# Fitting a nanobody to a helical face of phosphoglycerate mutase

How do you grip a surface that is both charged and greasy? This site on a Chloroflexota phosphoglycerate mutase mixes lysines and arginine with hydrophobic side chains and a glutamine, mostly on helices. A binder must cover the nonpolar patches while accommodating polar groups that would otherwise face water.

Target sequence: MRMIKILLIRHGDTDYVNEALAGRIDSPLNAEGLVQSQRVAKALKHLSINAIYASPLKRTQQTAQPLAKFLRLDVKINHELNQVNFGDWQGLSFDELIQDPNWKIFQENPALAKIPGGEDGIMVRERVSTAILKLINQYPRDAVIAIFSHGSIIRHTISHLIGLSLENLNQIRIAPASITTLAISGNKGKLLHLNQELPVNWL

Starting nanobody: QVQLQESGGGLVQPGGSLRLSCAASGTGASLDFMGWYRQAPGKERELVASIFDDDNKIYAESVEGRFTISRDNVKNTLYLQMNSLKPEDTAMYYCRDEDTLSWGQGTQVTVSS

Folding the sequences together gives this model.
């Protein structure tokens, strides 16, 4: 049975994390994010990783760079792994967002939310799931692929592969620099580790 | 087990300087990936500075240009040179071994007029 393992890594901390919705705003890692990137690399450097992918944004590429250096691998850019286009919400603080009634709808069910100038949850799930399946089909059995992306994108990948609906999407916490591992055969996945933080955060 | 012991804290006037030390000992002790963190009363512990095995250094924006992290691999000691201290630098300062995830017990820095 062919089983490819993917390591889904959320970018490290930025000044937007927990403050404002960055979306596709190309914010870099802050100091904590750079330290987190080094922790990720040291945790993963002994694995036989076949390839490293990142979204086109600076924060994911910066997070991938220390691991790529340890393994002497290139960071391959995949544009379909990009963060949700949050349109007019991009740059708004979470204090501003909670006043928009569409924000509450998005939090409860991304499929039903209308994001002005942005992507809906169905569009995001379709592009992400297609990109992941296309990507893994390029590698032989038992390959290990590291993918650096965004919280929403990782949640969509998990939900697609283990069969969760979009209304459950935002019930999954994906922390900065966390590592989620899936084993994939065909269109189905087995969740091996979820939101593994370094160091471990039990709450 | 890695053991970390901070020293060098104290009371200092605004604009003053302090040098913190962190002595590392025990099984698995190294200075390859180390950090200084601080925690003010009622606040979360935050990164101040970090030093990597290739001698690259990262500083929090609030301290960049004023603080310098360094290490002495012969003495197995990590340092934080703190210049131009401000009242907002008042905190308990901790060293951390990022490879073993070990913390020191902390040393208090108080900056007051």
């Amino acid at each position: 049975m062919r089983m490819i393992k993917i390591l889904l890594i959320r970018h490290g901390d930025t000044d937007y994390v927990n403050e404002a919705l960055a979306g596709r705003i190309d914010s870099p890692l802050n100091a904590e994010g750079l330290v987190q990137s080094q922790r990720v690399a040291k945790a993963l450097k002994h694995l036989s990783i076949n390839a490293i992918y990142a979204s086109p944004l600076k924060r994911t590429q910066q997070t991938a760079q220390p691991l790529a250096k340890f393994l002497r691998l290139d960071v391959k850019i995949n544009h379909e792994l990009n963060q949700v286009n949050f349109g007019d919400w991009q740059g708004l603080s979470f204090d501003e967002l909670i006043q928009d009634p569409n924000w509450k709808i998005f939090q409860e069910n991304p499929a039903l939310a209308k994001i002005p100038g942005g992507e809906d949850g169905i569009m995001v799930r379709e592009r992400v799931s297609t990109a992941i399946l296309k990507l893994i089909n390029q590698y032989p059995r038992d390959a290990v692929i590291a993918i650096f992306s965004h919280g929403s994108i990782i949640r969509h990948t998990i939900s697609h592969l283990i069969g969760l609906s979009l209304e459950n999407l935002n019930q999954i916490r994906i922390a900065p620099a966390s590592i989620t591992t899936l084993a994939i055969s065909g269109n189905k996945g087995k969740l091996l580790h979820l939101n593994q933080e370094l160091p471990v955060n039990w709450l | 087990q890695v053991q970390l012991q901070e020293s060098g804290g104290g009371l200092v006037q605004p604009g003053g300087s302090l040098r913190l030390s962190c002595a590392a000992s025990g099984t698995g002790a190294s200075l390859d990936f180390m950090g200084w963190y601080r925690q003010a009363p009622g606040k979360e512990r935050e990164l101040v500075a970090s030093i990597f095995d290739d001698d690259n250094k990262i500083y929090a924006e609030s301290v960049e240009g004023r603080f310098t992290i360094s290490r002495d691999n012969v003495k197995n000691t990590l340092y934080l040179q703190m210049n131009s201290l401000k009242p907002e630098d008042t905190a308990m300062y901790y060293c951390r071994d990022e490879d073993t995830l070990s913390w020191g017990q902390g040393t208090q820095v108080t900056v007051s007029s």

Residues are numbered sequentially along each chain, without an antibody scheme. All structures and binding effects here come from computation rather than measurement.

Initially, binder F33 lies against target V35, Q38, R39 and K42, while binder F52 touches V35 and Q38. Binder D53, D54, E98 and D99 form salt bridges. Each variant adds one mutation to the working design, the best so far, and is compared with it.

## CDR2 and the helix carrying target Q38

Is D54G affinity-enhancing, affinity-reducing or neutral?

Prediction: Affinity-enhancing. Binder D54 gives up its salt bridge with target K69, and glycine makes no lasting contact. The nanobody shifts, however: its D32 pairs with target K42, S50 hydrogen-bonds to Q38, and F52 reaches A41. Binder I58 leaves target A31, and binder R96 moves away from the like-charged target R39. Glycine's flexibility may permit a fit worth more than the lost bridge. D54G enters the working design.

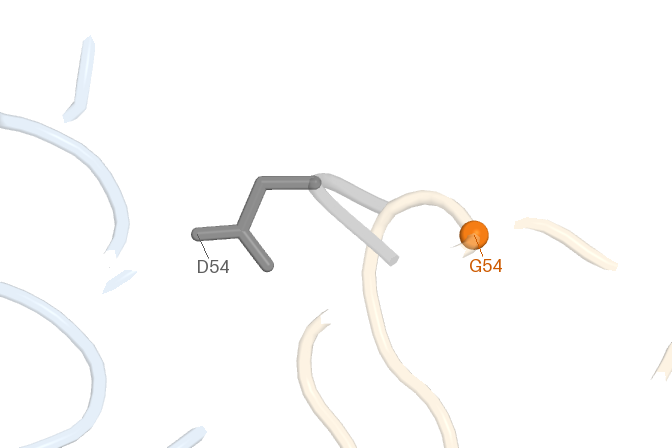
D54G, with the old binder laid onto the new pose, has no target residue near enough to draw; close-ups show old side chains gray, new ones orange and target residues blue. Here and below, any dashes link polar atoms that lie close in one sampled model; the text follows the consensus of the predictions, so the two can differ.

Gain, loss or no change from F52Y?

Prediction: A large loss. Binder F52 now nestles among target Q38, A41, K42 and K45, where a ring can cover alanine and the carbon stems of longer side chains. Tyrosine adds only a hydroxyl, yet the variant cannot be placed reliably. The spot may suit a wholly nonpolar ring.

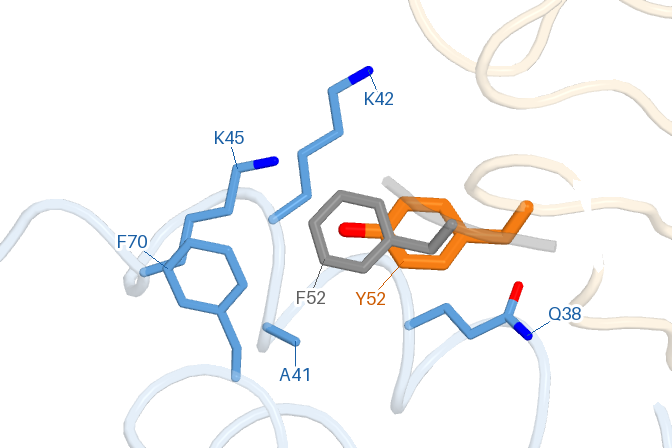
F52Y with target Q38, A41, K42, K45 and F70.

Does the nanobody bind worse after D53S than the working design does?

Prediction: Yes, far worse. Binder D53 bridges to target K45 and rests against F70. Serine is shorter and uncharged, so it plausibly serves neither partner well, though the resulting complex is too uncertain to tell.

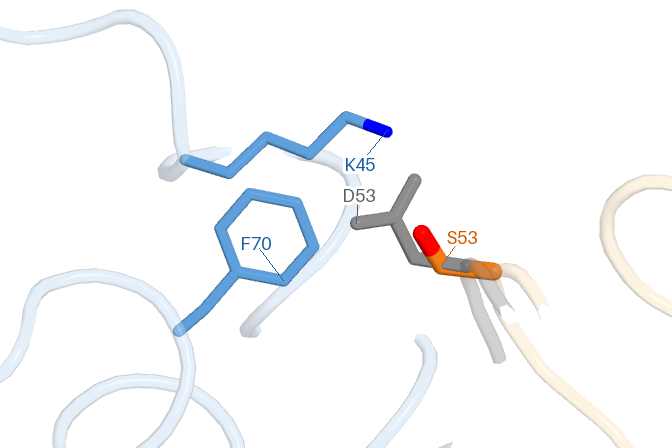
D53S with target K45 and F70.

How is binding affected by F52D?

Prediction: Negatively. Aspartate touches and hydrogen-bonds to target Q38 but abandons the ring's other three partners. Binder D32, D53 and D55 also lose contacts with target K42, F70 and K69, respectively, and binder R96 approaches target R39 again. One hydrogen bond seems poor compensation for broad packing.

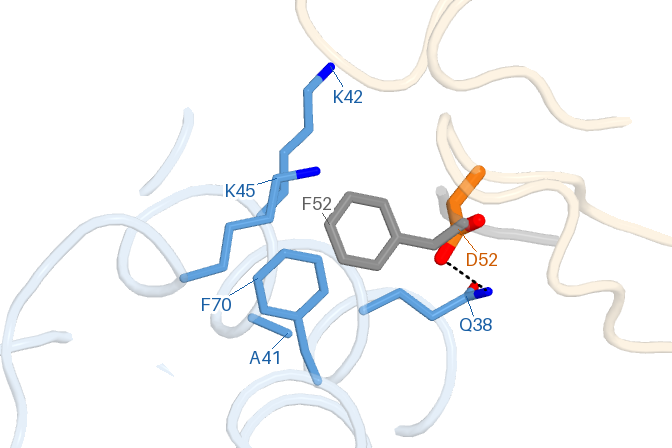
F52D with target Q38, A41, K42, K45 and F70.

True or false: S50N would boost affinity for the target.

Prediction: False; affinity goes down. Binder S50 hydrogen-bonds to target Q38, whereas asparagine leans on V35 instead. Binder L47 loses target V35, F52 loses A41, and D32 loses K42, while the two arginines draw close. The larger side chain probably nudges its neighbours out of position.

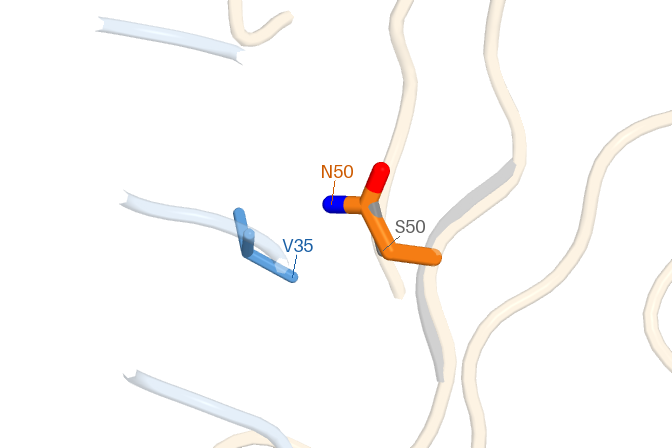
S50N with target V35, the old binder laid onto the new pose.

Would you class F52K as enhancing, reducing or neutral for affinity?

Prediction: Strongly affinity-reducing. No dependable binding arrangement emerges. Lysine removes the binder's flat ring and puts a positive charge beside target K42 and K45, both likely costs.

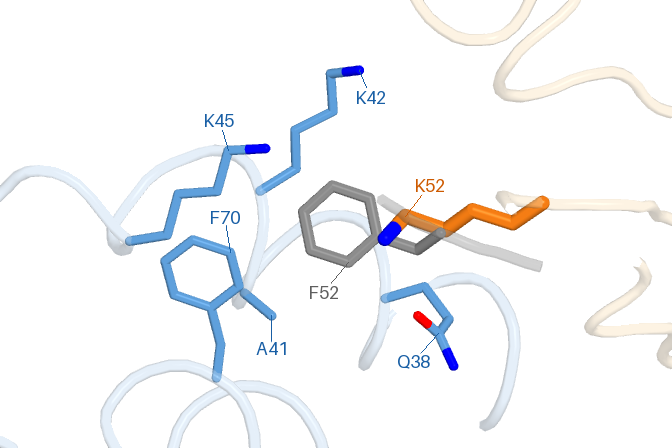
F52K with target Q38, A41, K42, K45 and F70.

Does F52E bring a gain, a loss or no change?

Prediction: A large loss. Glutamate could in principle pair with those target lysines, but the model finds no convincing placement. Opposite charge apparently cannot replace the ring's packing. Why aspartate suffers less is unclear.

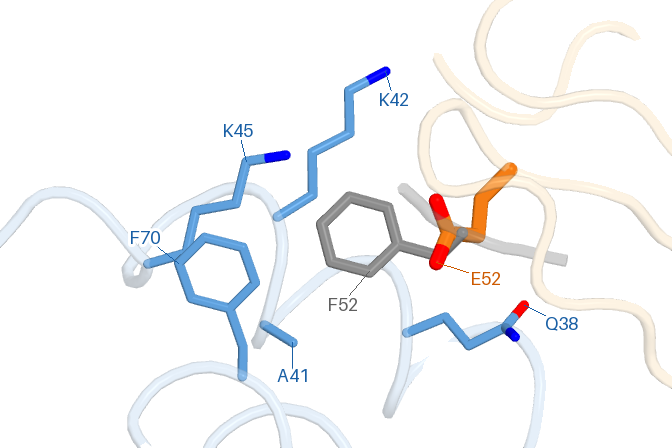
F52E with target Q38, A41, K42, K45 and F70.

## CDR2 beside target L34 and P66

Is the nanobody a worse binder with I58L?

Prediction: Yes, much worse. Binder I58 fits against target L34 and Q38. Leucine is equally large and similarly greasy but branches farther from the backbone, and the docking becomes uncertain. Shape seems to matter beyond hydrophobicity.

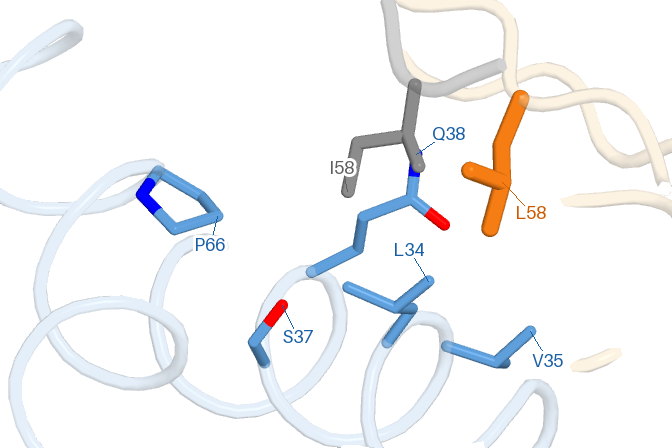
I58L with target L34, V35, S37, Q38 and P66.

What does N56V do to binding?

Prediction: It weakens it greatly. Binder N56 makes a backbone hydrogen bond with target Q38, lies against P66, and hydrogen-bonds to that proline's backbone. Valine has no polar side-chain group to offer, which may explain why no trustworthy complex appears.

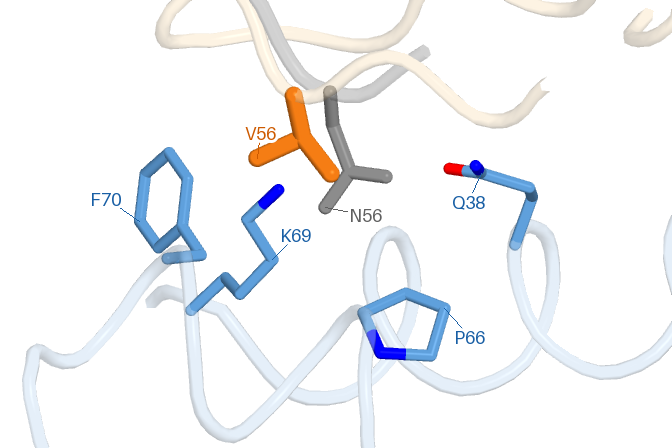
N56V with target Q38, P66, K69 and F70.

True or false: N56F would raise affinity.

Prediction: False; affinity falls sharply. An aromatic ring can stack on proline, but this variant also leaves the binder's position unresolved. Both hydrophobic replacements fare badly, suggesting that the asparagine's amide matters beside target P66.

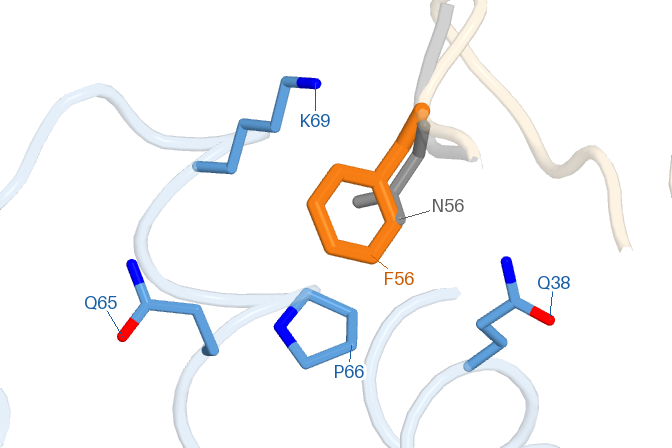
N56F, laid onto the earlier design's pose, with target Q38, Q65, P66 and K69.

## Across the three CDRs

Is F52S affinity-enhancing, affinity-reducing or neutral?

Prediction: Strongly affinity-reducing. Serine is probably too small to span the target patch from Q38 to K45 that the binder's ring covers, and the modelled arrangement is unreliable.

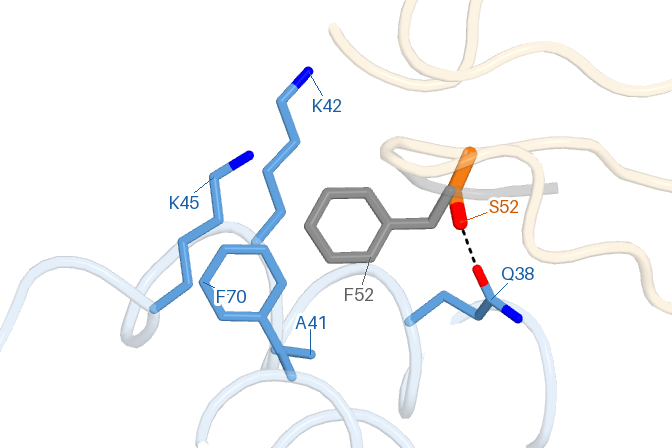
F52S with target Q38, A41, K42, K45 and F70.

Gain, loss or no change from M34A?

Prediction: Gain. Neither methionine nor alanine at this binder CDR1 position touches the target consistently. The only new interaction brings binder R96 near target R39, which should be repulsive, so the contacts do not explain the gain. An indirect effect on neighbouring binder F33 is conceivable. M34A joins D54G in the working design.

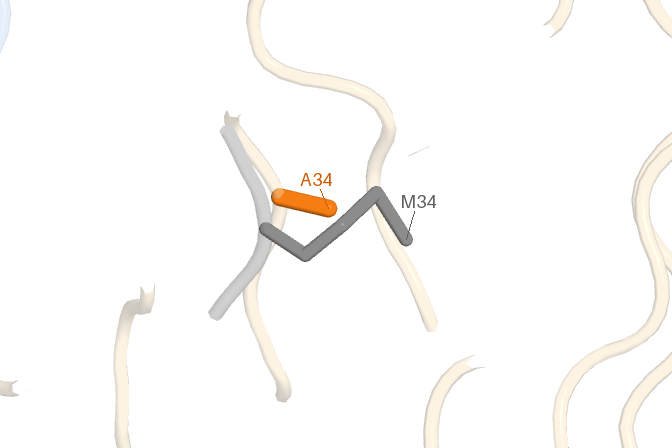
M34A, with no target residue near enough to draw.

Does D53V leave the nanobody binding worse than the working design?

Prediction: Yes, far worse. Binder D53 now rests on target F70 without a steady bridge to K45. Valine might seem a natural partner for phenylalanine, yet it yields no credible docking. Taken with D53S, this suggests that aspartate's shape or charge matters even without that bridge.

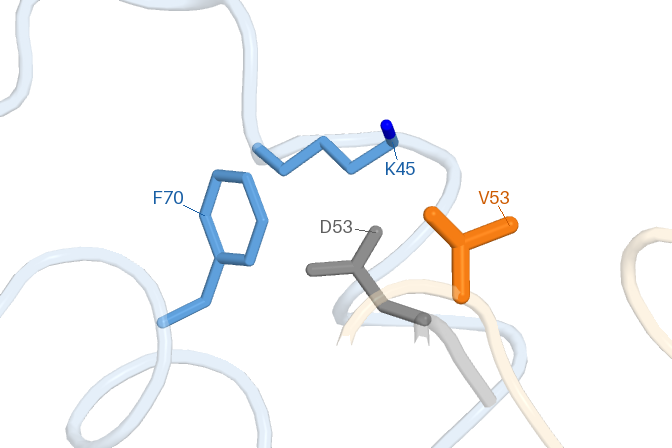
D53V with target K45 and F70.

How does binding respond to E98Q?

Prediction: Positively. Binder E98, in CDR3, makes both a salt bridge and a backbone hydrogen bond with target R39. Glutamine keeps only the hydrogen bond. An amide is cheaper to strip of water than a carboxylate, which may outweigh the lost bridge, though the contacts alone do not account for the result. The working design becomes D54G+M34A+E98Q.

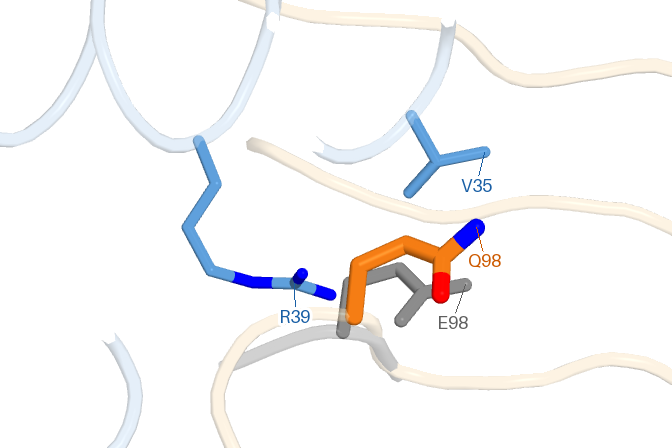
E98Q with target V35 and R39.

True or false: F52E would boost the affinity of this updated working design.

Prediction: False; affinity drops steeply. Glutamate only grazes target Q38, where the ring covers four residues. Binder Y37 and R96 pick up target E32, and binder Q98 meets V35, but binder D32, D53 and D55 lose target K42, F70 and K69. The new contacts apparently cannot offset those lost in and around the ring's site.

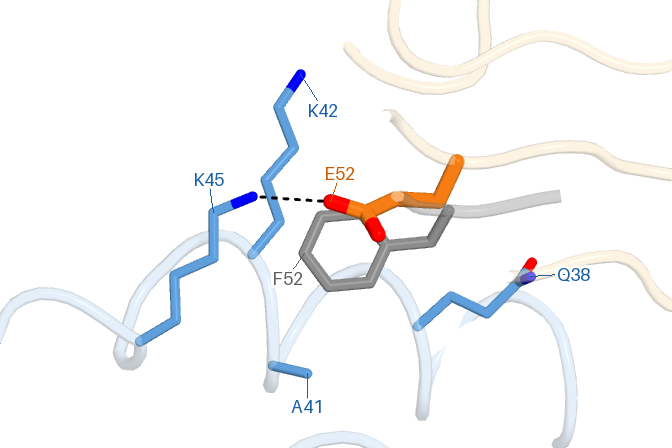
F52E with target Q38, A41, K42 and K45.

On the same background, is F52Y enhancing, reducing or neutral for affinity?

Prediction: Strongly affinity-reducing. Tyrosine stays against target Q38 and K42 and hydrogen-bonds to K45, but loses A41. Binder D32 and F33 both release target K42, and D55 releases K69. Binder N56, R96 and Q98 gain contacts with target Q38, E32 and V35, respectively. Accommodating the hydroxyl seems to disturb the wider fit.

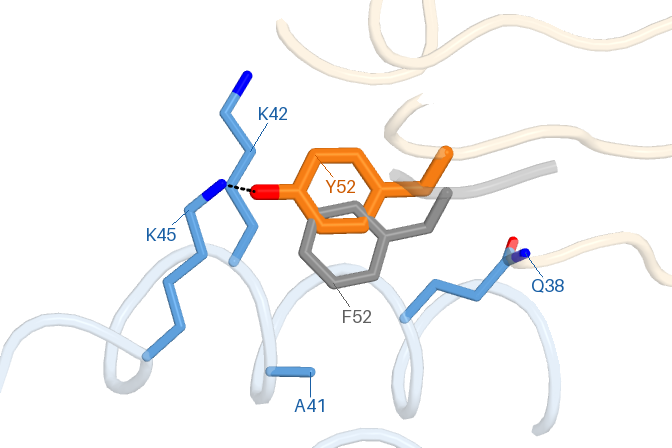
F52Y with target Q38, A41, K42 and K45.

Does S30N give a gain, a loss or no change?

Prediction: Essentially no change. Neither serine nor asparagine at this binder CDR1 position keeps contact with the target, so a mild polar swap plausibly matters little. The working design retains S30.

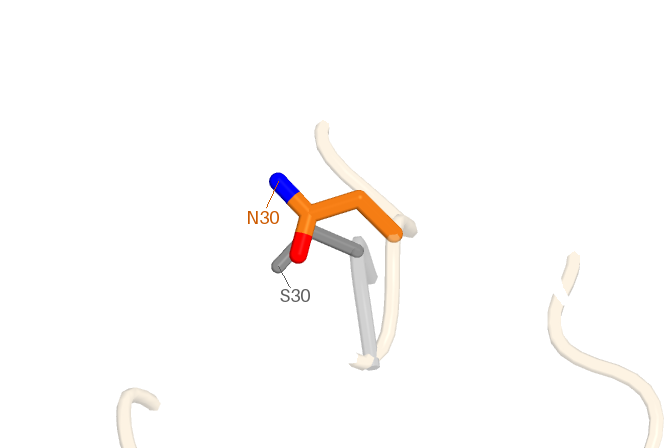
S30N, with no target residue near enough to draw.

## The whole interface

The best design is D54G+M34A+E98Q. It is predicted to bind far better than the starting nanobody, and its interface is modelled with confidence.

Final sequence: QVQLQESGGGLVQPGGSLRLSCAASGTGASLDFAGWYRQAPGKERELVASIFDGDNKIYAESVEGRFTISRDNVKNTLYLQMNSLKPEDTAMYYCRDQDTLSWGQGTQVTVSS

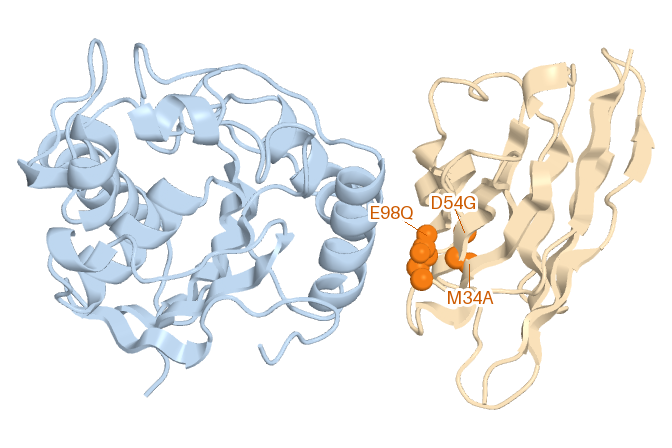
The final complex, target pale blue and binder pale orange, with side chains that differ from the start as orange spheres.

The predictions favor a closely fitted nonpolar cover over the target helix from A31 to K45. Binder F52 spans target Q38, A41, K42 and K45, and every replacement tried lowers predicted affinity. Binder I58 meets target L34, V35 and Q38, with isoleucine preferred to leucine. Binder F33 and L47 add to this cover, although neither is tested by mutation.

Around it, the predictions favor compact polar side chains: binder S50 at target Q38, N56 at Q38 and P66, and D53 beside F70. Binder D32 and D99 pair with target K42, but maximizing salt bridges is not favored, since glycine at binder position 54 and glutamine at 98 each give one up and improve predicted binding. Alanine is preferred at binder position 34 for reasons that remain unclear.

The changes to avoid, by these predictions, are polar or charged groups at binder position 52, extra bulk at 50, serine or valine at 53, hydrophobic replacements at 56, and altered branching at 58.